Target, a retroviral aspartyl protease from a Nitrospirota bacterium: MSTFTTRIRVSYPARPSASREIELVVDTGATLTKLPSELLADLGITPTSKKQMVLADSSIITREAGHAWIAIDGTADLVPVSFGARGEPPLLGATALEILGFVVDPIDQKLVPRPLRDK

Starting binder, a nanobody: QVQLQESGGGLVQAGGSLRLSCAASGNTFSIAVLGWYRQAPGKEREFVAGIAFGITDYADSVKGRFTISRDNAKNTVYLQMNSLKPEDTAVYYCAARLHRSTREYWGQGTQVTVSS

Predicted complex (target, then binder):
């Protein structure tokens, strides 16, 4: 799968009017959207849980997680996010795409709206 | 489409309390975020408090004095305002955002006046 970036707006769930814009890689292999901890802290977003994650080399890490209001194009919703360490690239993950109703078009390297399915 | 109606405003002495209510009607099932904003004469509208999925936020100027809460069964959000100050005088507006939408819905506003 080719990688590409997209632009999202991120805000604290209870204050969506105060948002920040970030460009990040779309990574359908990542369960959670990973955002820079500094960005999340600036928005007042604090961790509400810790998640164990398995890395590609089979090692296990513990990562802080929370929720953010995420807007892409004409849609926005509450999305679970992980807190990325300094220097880690931010990623737009699979759960955000599903919640916001997007699929990846790997040929044109873009997000395409998907109707909700009741199955 | 969501309609919002605020109530509970009025005149109160400094140090007093008021409870604002915002009743939502229409497509209330889709409401994701509810909030309170205020606008004093000659000033821009400013954020006061918000609530989404049990997560709350408050402007620094009201922290510790105001409490936002939501009654999902009544489709109503409340703003409990304690220890009121003359600088809290403003028109207070209720606002909503829906799931999978960037559109904002606003009420007509309710006046709060705090006399010294």
């Amino acid at each position: 799968m080719s990688t590409f970036t997209t632009r999202i707006r991120v805000s604290y769930p209870a204050r969506p009017s105060a948002s920040r814009e970030i460009e990040l890689v779309v990574d359908t292999g990542a369960t959670l959207t990973k955002l820079p901890s500094e960005l999340l802290a600036d928005l007042g977003i604090t961790p509400t849980s810790k998640k164990q994650m398995v890395l590609a080399d089979s090692s296990i890490i513990t990562r802080e997680a929370g929720h953010a209001w995420i807007a892409i194009d004409g849609t926005a919703d509450l999305v679970p996010v992980s807190f990325g360490a300094r220097g880690e690239p931010p990623l737009l993950g699979a759960t955000a795409l599903e919640i916001l109703g997007f699929v990846v078009d790997p040929i044109d390297q873009k997000l395409v709206p998907r109707p909700l399915r009741d199955k | 489409q969501v309609q919002l109606q605020e109530s509970g405003g009025g005149l109160v002495q400094a140090g007093g309390s008021l409870r604002l209510s915002c009743a939502a009607s229409g497509n209330t099932f889709s409401i994701a975020v509810l909030g309170w904003y205020r606008q004093a004469p000659g000033k821009e509208r400013e954020f006061v408090a918000g609530i989404a999925f049990g997560i709350t936020d408050y402007a620094d100027s009201v922290k510790g004095r105001f409490t936002i809460s939501r009654d999902n069964a009544k489709n109503t959000v409340y703003l409990q305002m304690n220890s009121l100050k003359p600088e809290d005088t403003a028109v207070y507006y209720c606002a909503a955002r829906l799931h999978r939408s960037t559109r904002e819905y606003w009420g007509q506003g309710t006046q709060v006046t705090v006399s010294s």

The site combines a target loop around Tyr12 to Pro16, strand residues Trp69 and Leu78, and the stretch from Asp73 to Asp77. The nanobody's CDR1 and CDR2 cover much of the loop and the hydrophobic strand residues, while CDR3 hydrogen-bonds to target Ala76 and Asp77. Numbering is sequential along each chain rather than by an antibody scheme. All structures and outcomes here are computed predictions, untested by experiment.

## Variant 1: Thr102Val

Thr102Val in CDR3 leaves predicted affinity about the same and is not kept. The threonine only grazes target Asp73 to Ala76, whereas the similarly shaped valine rests against Gly74 and Thr75. Binder Arg100 also loses a hydrogen bond to the target's Glu98 backbone, which may offset the closer fit.

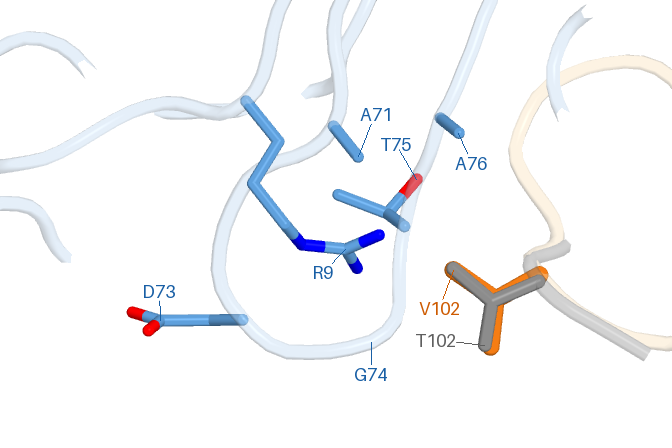
Thr102Val near target Gly74 and Thr75, with the old side chain gray, the new one orange and target residues blue. These views use one predicted model apiece and draw its polar contacts as dashes; the text goes by what most predictions agree on, which may be fewer bonds.

## Variant 2: Gly50Ala

With Gly50Ala in CDR2, the nanobody is a poorer predicted binder. The glycine makes only glancing contact with target Ala14, and the variant cannot be placed reliably. Even a methyl group may be too much here, though there are no trustworthy new contacts to confirm that.

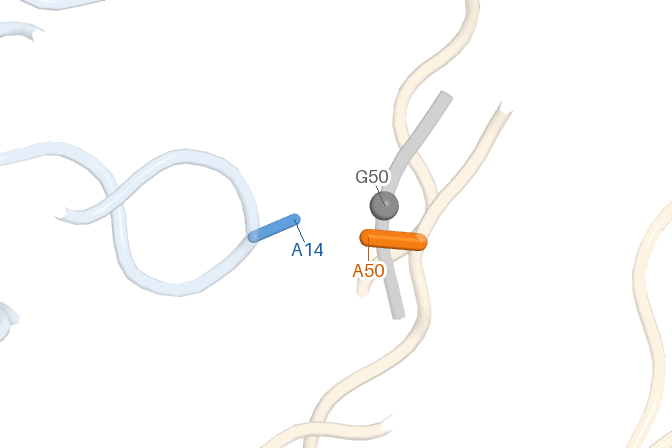
Gly50Ala beside target Ala14.

## Variant 3: Asp57Phe

The CDR2 replacement Asp57Phe is inferior by the score. Aspartate lies against target Tyr12 and forms a salt bridge with Arg15, while phenylalanine touches Tyr12 and Pro13 but has no charge to offer. Binder Phe47 and Arg97 gain contacts with this loop, but Val33 leaves target Ala14 and Thr56 loses its hydrogen bond to Tyr12. The gains apparently fail to cover the losses.

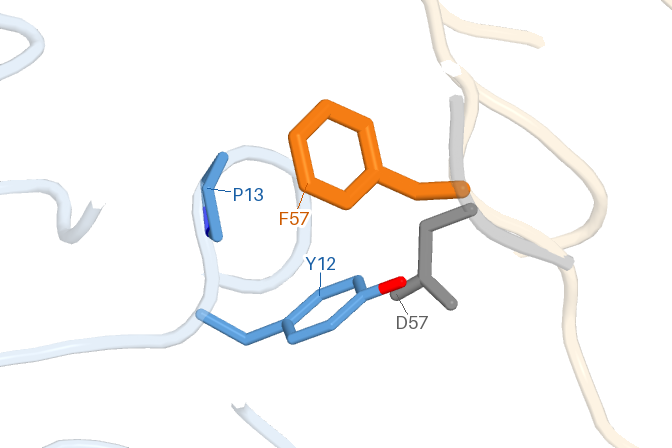
Asp57Phe with target Tyr12 and Pro13, the old binder laid onto the new pose.

## Variant 4: Arg97Tyr

Predicted affinity is higher with Arg97Tyr in CDR3, which becomes the best design so far. Arginine contacts only target Pro16. Tyrosine keeps that contact and adds Trp69, and framework Tyr37 now meets target Ser17. A flat aromatic ring probably suits the proline and tryptophan surfaces better than a flexible, charged side chain.

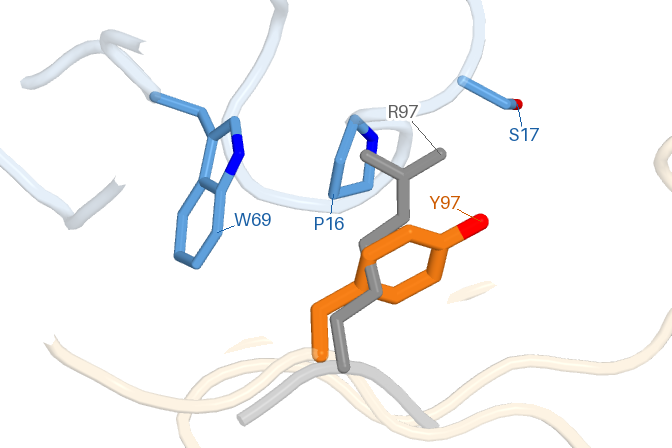
Arg97Tyr with target Pro16, Ser17 and Trp69.

## Variant 5: Ala52Leu

Adding Ala52Leu in CDR2 gives a better predicted binder, and it is carried forward with Tyr97. Alanine reaches just target Pro13, but leucine spans Pro13, Trp69 and Leu78, plausibly filling a hydrophobic space between loop and strands. Elsewhere, binder Thr102 gains a backbone hydrogen bond with target Gly74.

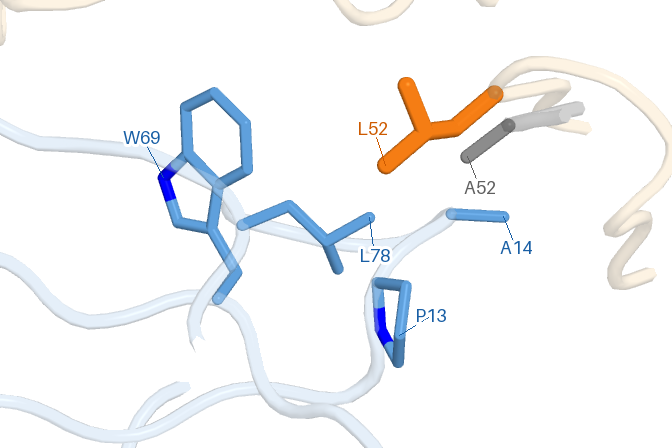
Ala52Leu among target Pro13, Trp69 and Leu78.

## Variant 6: Ser101Leu

Ser101Leu in CDR3 lowers predicted affinity. The serine's backbone hydrogen-bonds to that of target Ala76, whereas leucine loses this bond and only skims Gly74 to Ala76. A side chain can matter even when the contact is made by backbone, here perhaps by changing how closely the loop can sit.

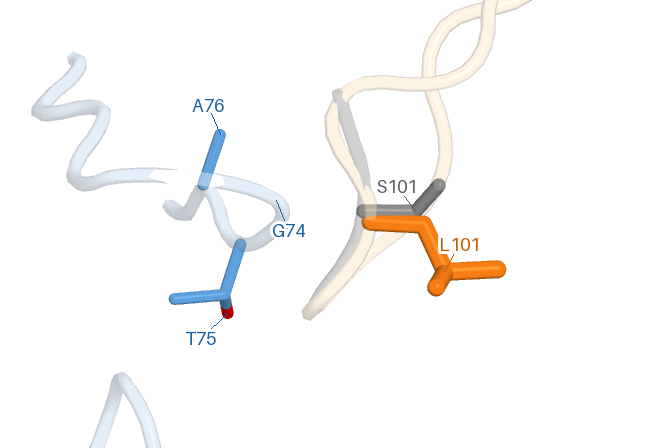
Ser101Leu beside target Gly74, Thr75 and Ala76.

## Variant 7: Arg100Gly

Arg100Gly in CDR3 is superior by the score and joins Tyr97 and Leu52 in the best design so far. Arginine has backbone hydrogen bonds to target Thr75, Ala76 and Asp77, hydrogen-bonds to the target's Leu100 backbone, and touches its Leu100 and Leu116. Glycine keeps only the bonds to Ala76 and Asp77. Losing contacts does not explain a gain, but glycine may relieve crowding or backbone strain.

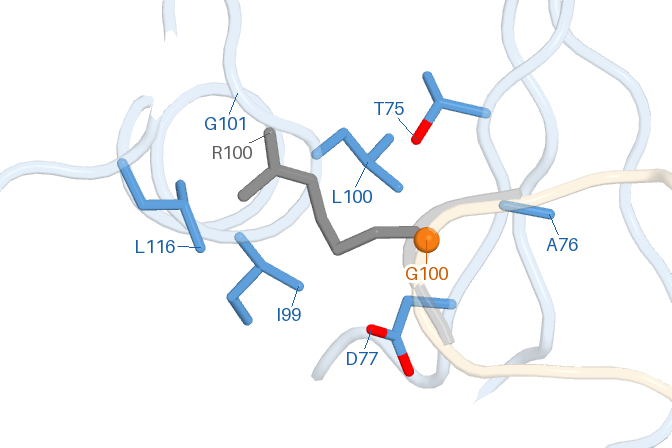
Arg100Gly with target Thr75 to Asp77, Leu100 and Leu116.

## Variant 8: Gly100Val

Gly100Val at the same position makes a much poorer predicted binder. Valine retains the backbone pairing with target Ala76 but loses the hydrogen bond to Asp77. It branches right next to the backbone and allows far fewer conformations than glycine, so it may resist the shape this loop needs.

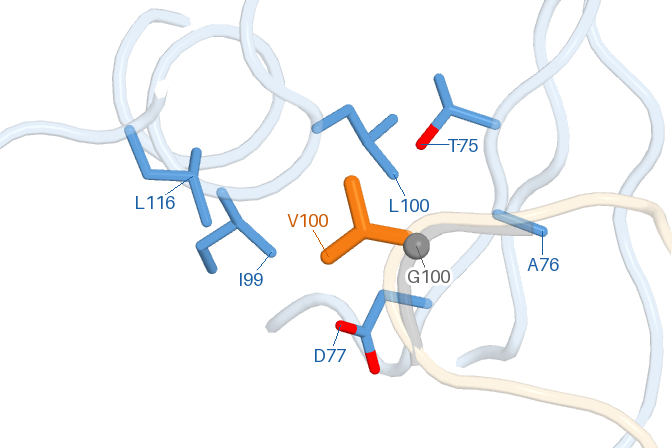
Gly100Val near target Ala76 and Asp77.

## Variant 9: Gly50Lys

Predicted affinity falls sharply with Gly50Lys. Where glycine just brushes target Ala14, a long, charged side chain leaves the complex without a dependable pose. As with alanine, lack of room is a plausible cause.

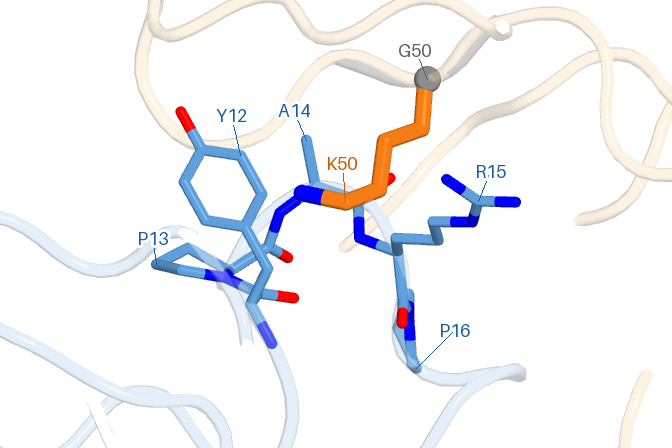
Gly50Lys near target Tyr12 to Pro16, the variant laid onto the earlier design's pose.

## Variant 10: Gly50Val

Gly50Val is far inferior by the score. The light contact with target Ala14 again gives way to an uncertain placement. Since small, branched and charged side chains all do worse, the position seems to need either the space or the backbone freedom that glycine provides.

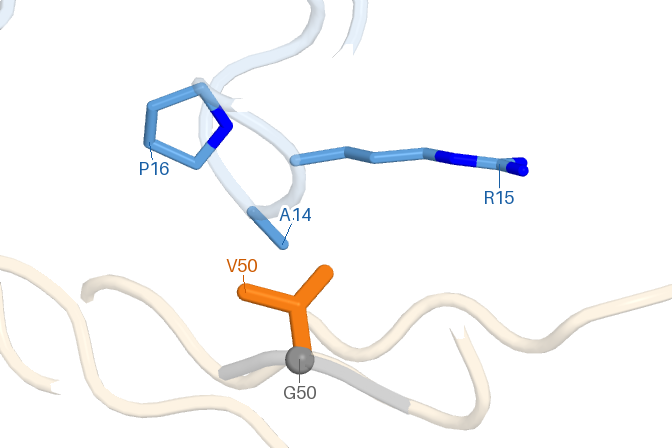
Gly50Val near target Ala14, Arg15 and Pro16, the variant laid onto the earlier design's pose.

## Variant 11: Thr102Val

Thr102Val, now on the design carrying Leu52, Tyr97 and Gly100, makes little difference to predicted affinity, so threonine stays. Both residues lie against target Gly74 and Thr75 and pair with the Gly74 backbone. Valine lacks the hydroxyl's additional hydrogen bond to Gly74, which therefore seems to contribute little.

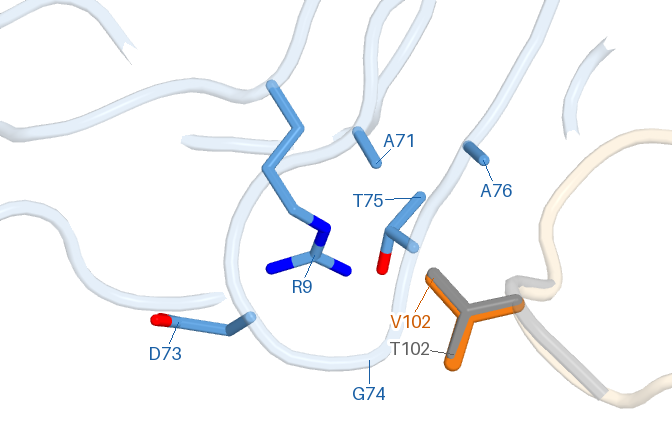
Thr102Val against target Gly74 and Thr75.

## Variant 12: Leu34Met

The Leu34Met variant in CDR1 is about level by the score and is not adopted. Neither side chain makes a consistent contact with the target. This position usually points into the nanobody's core, where one hydrophobic residue can often stand in for another.

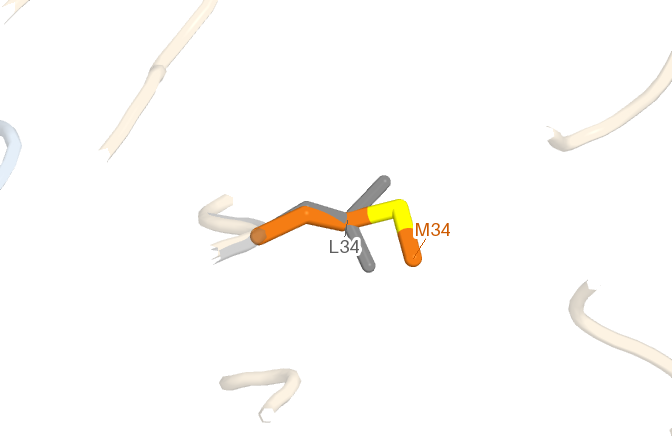
Leu34Met, with no target residue close enough to be drawn.

## Variant 13: Leu52Tyr

Leu52Tyr gives a much lower predicted affinity. Tyrosine keeps leucine's contacts with target Pro13 and Leu78 but loses Trp69. Binder Ala32 and Val33 pick up Leu78, and Val33 also Pro13, while Tyr37 loses its hydrogen bond and contact with target Ser17, and Ile55 leaves Tyr12. Such scattered changes suggest that the ring is too bulky and shifts the whole interface.

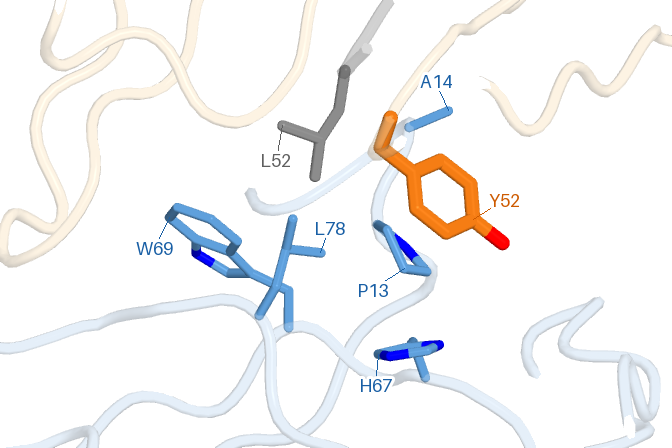
Leu52Tyr among target Pro13, Trp69 and Leu78.

## Variant 14: Thr102Leu

With Thr102Leu, the design is a poorer predicted binder. Leucine still touches target Gly74 and Thr75, but both hydrogen bonds to Gly74 disappear, as does the one between binder Ser101 and target Ala76. Since valine is tolerated, the missing hydroxyl is an unlikely cause. Threonine and valine share a compact, beta-branched shape that probably supports the backbone pairing.

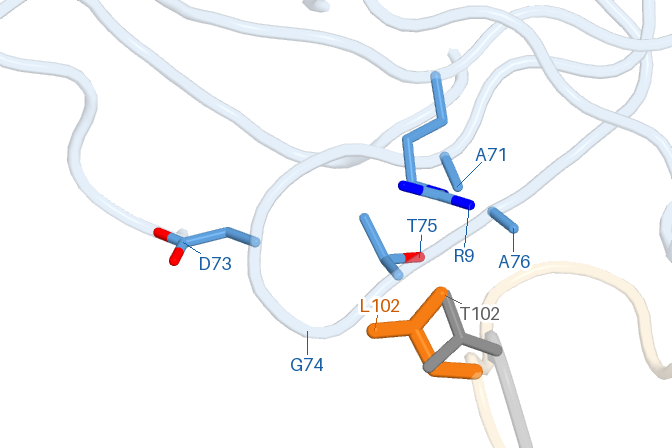
Thr102Leu beside target Gly74, Thr75 and Ala76.

## Variant 15: Asp57His

Asp57His is inferior by the score. Histidine stays against target Tyr12 and touches Arg15, but the salt bridge is gone. Phenylalanine gives up the same interaction, so the negative charge is likely what makes aspartate valuable here.

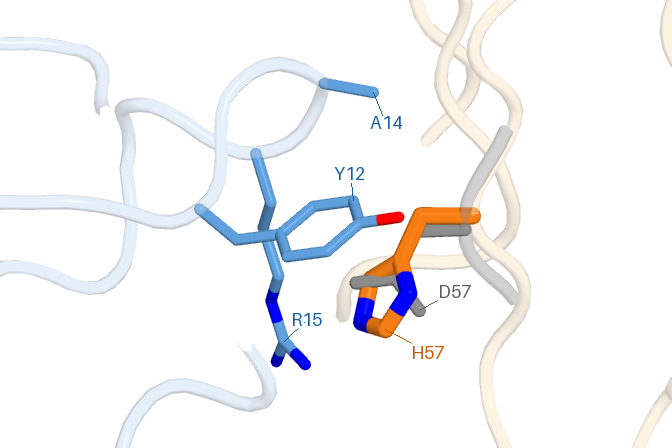
Asp57His with target Tyr12 and Arg15.

## Variant 16: Ser101Trp

Predicted affinity is lower with Ser101Trp. Like leucine, tryptophan loses the backbone hydrogen bond with target Ala76 and makes only faint contact with Gly74 to Ala76. Neither bulky side chain seems to find a pocket that would repay the lost bond.

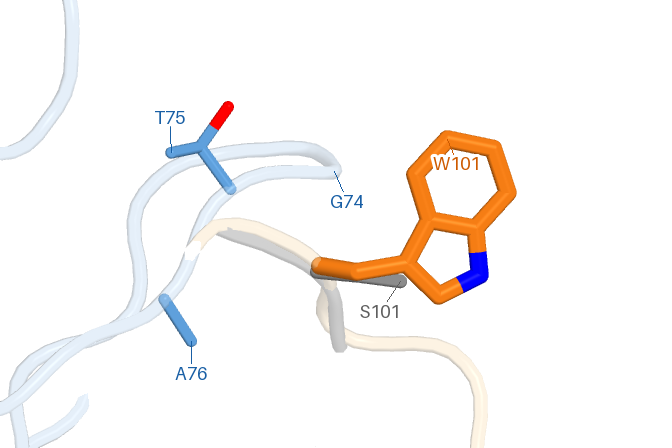
Ser101Trp beside target Gly74, Thr75 and Ala76.

## What the target favors

The best design overall carries Ala52Leu, Arg97Tyr and Arg100Gly. It is a far better predicted binder than the start, and its interface is modelled with confidence.

Final sequence: QVQLQESGGGLVQAGGSLRLSCAASGNTFSIAVLGWYRQAPGKEREFVAGILFGITDYADSVKGRFTISRDNAKNTVYLQMNSLKPEDTAVYYCAAYLHGSTREYWGQGTQVTVSS

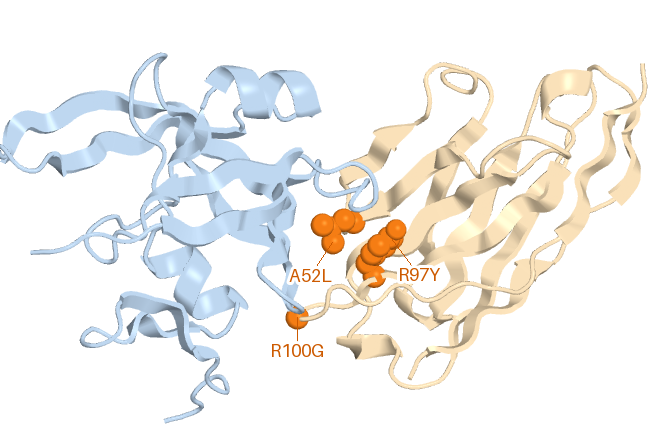
The final complex, with the target pale blue, the binder pale orange and the side chains that differ from the start as orange spheres.

The predictions favor well-fitted nonpolar contact with target Pro13, Pro16, Trp69 and Leu78. That means a medium aliphatic side chain at binder position 52 and an aromatic ring at 97, alongside the untested Ala32, Val33 and Phe53. At the target loop, they favor binder Asp57 for its salt bridge to Arg15, and glycine at 50 beside target Ala14.

Along target Gly74 to Asp77, backbone hydrogen bonding appears to matter more than side-chain bulk. Binder His99 hydrogen-bonds to Asp77, and the preferred residues after it are glycine at 100, a small serine at 101, and threonine or valine at 102.

The changes to avoid, by these predictions, are adding a side chain at binder position 50, a large ring at 52, loss of the charge at 57, valine at 100, bulky residues at 101 and leucine at 102.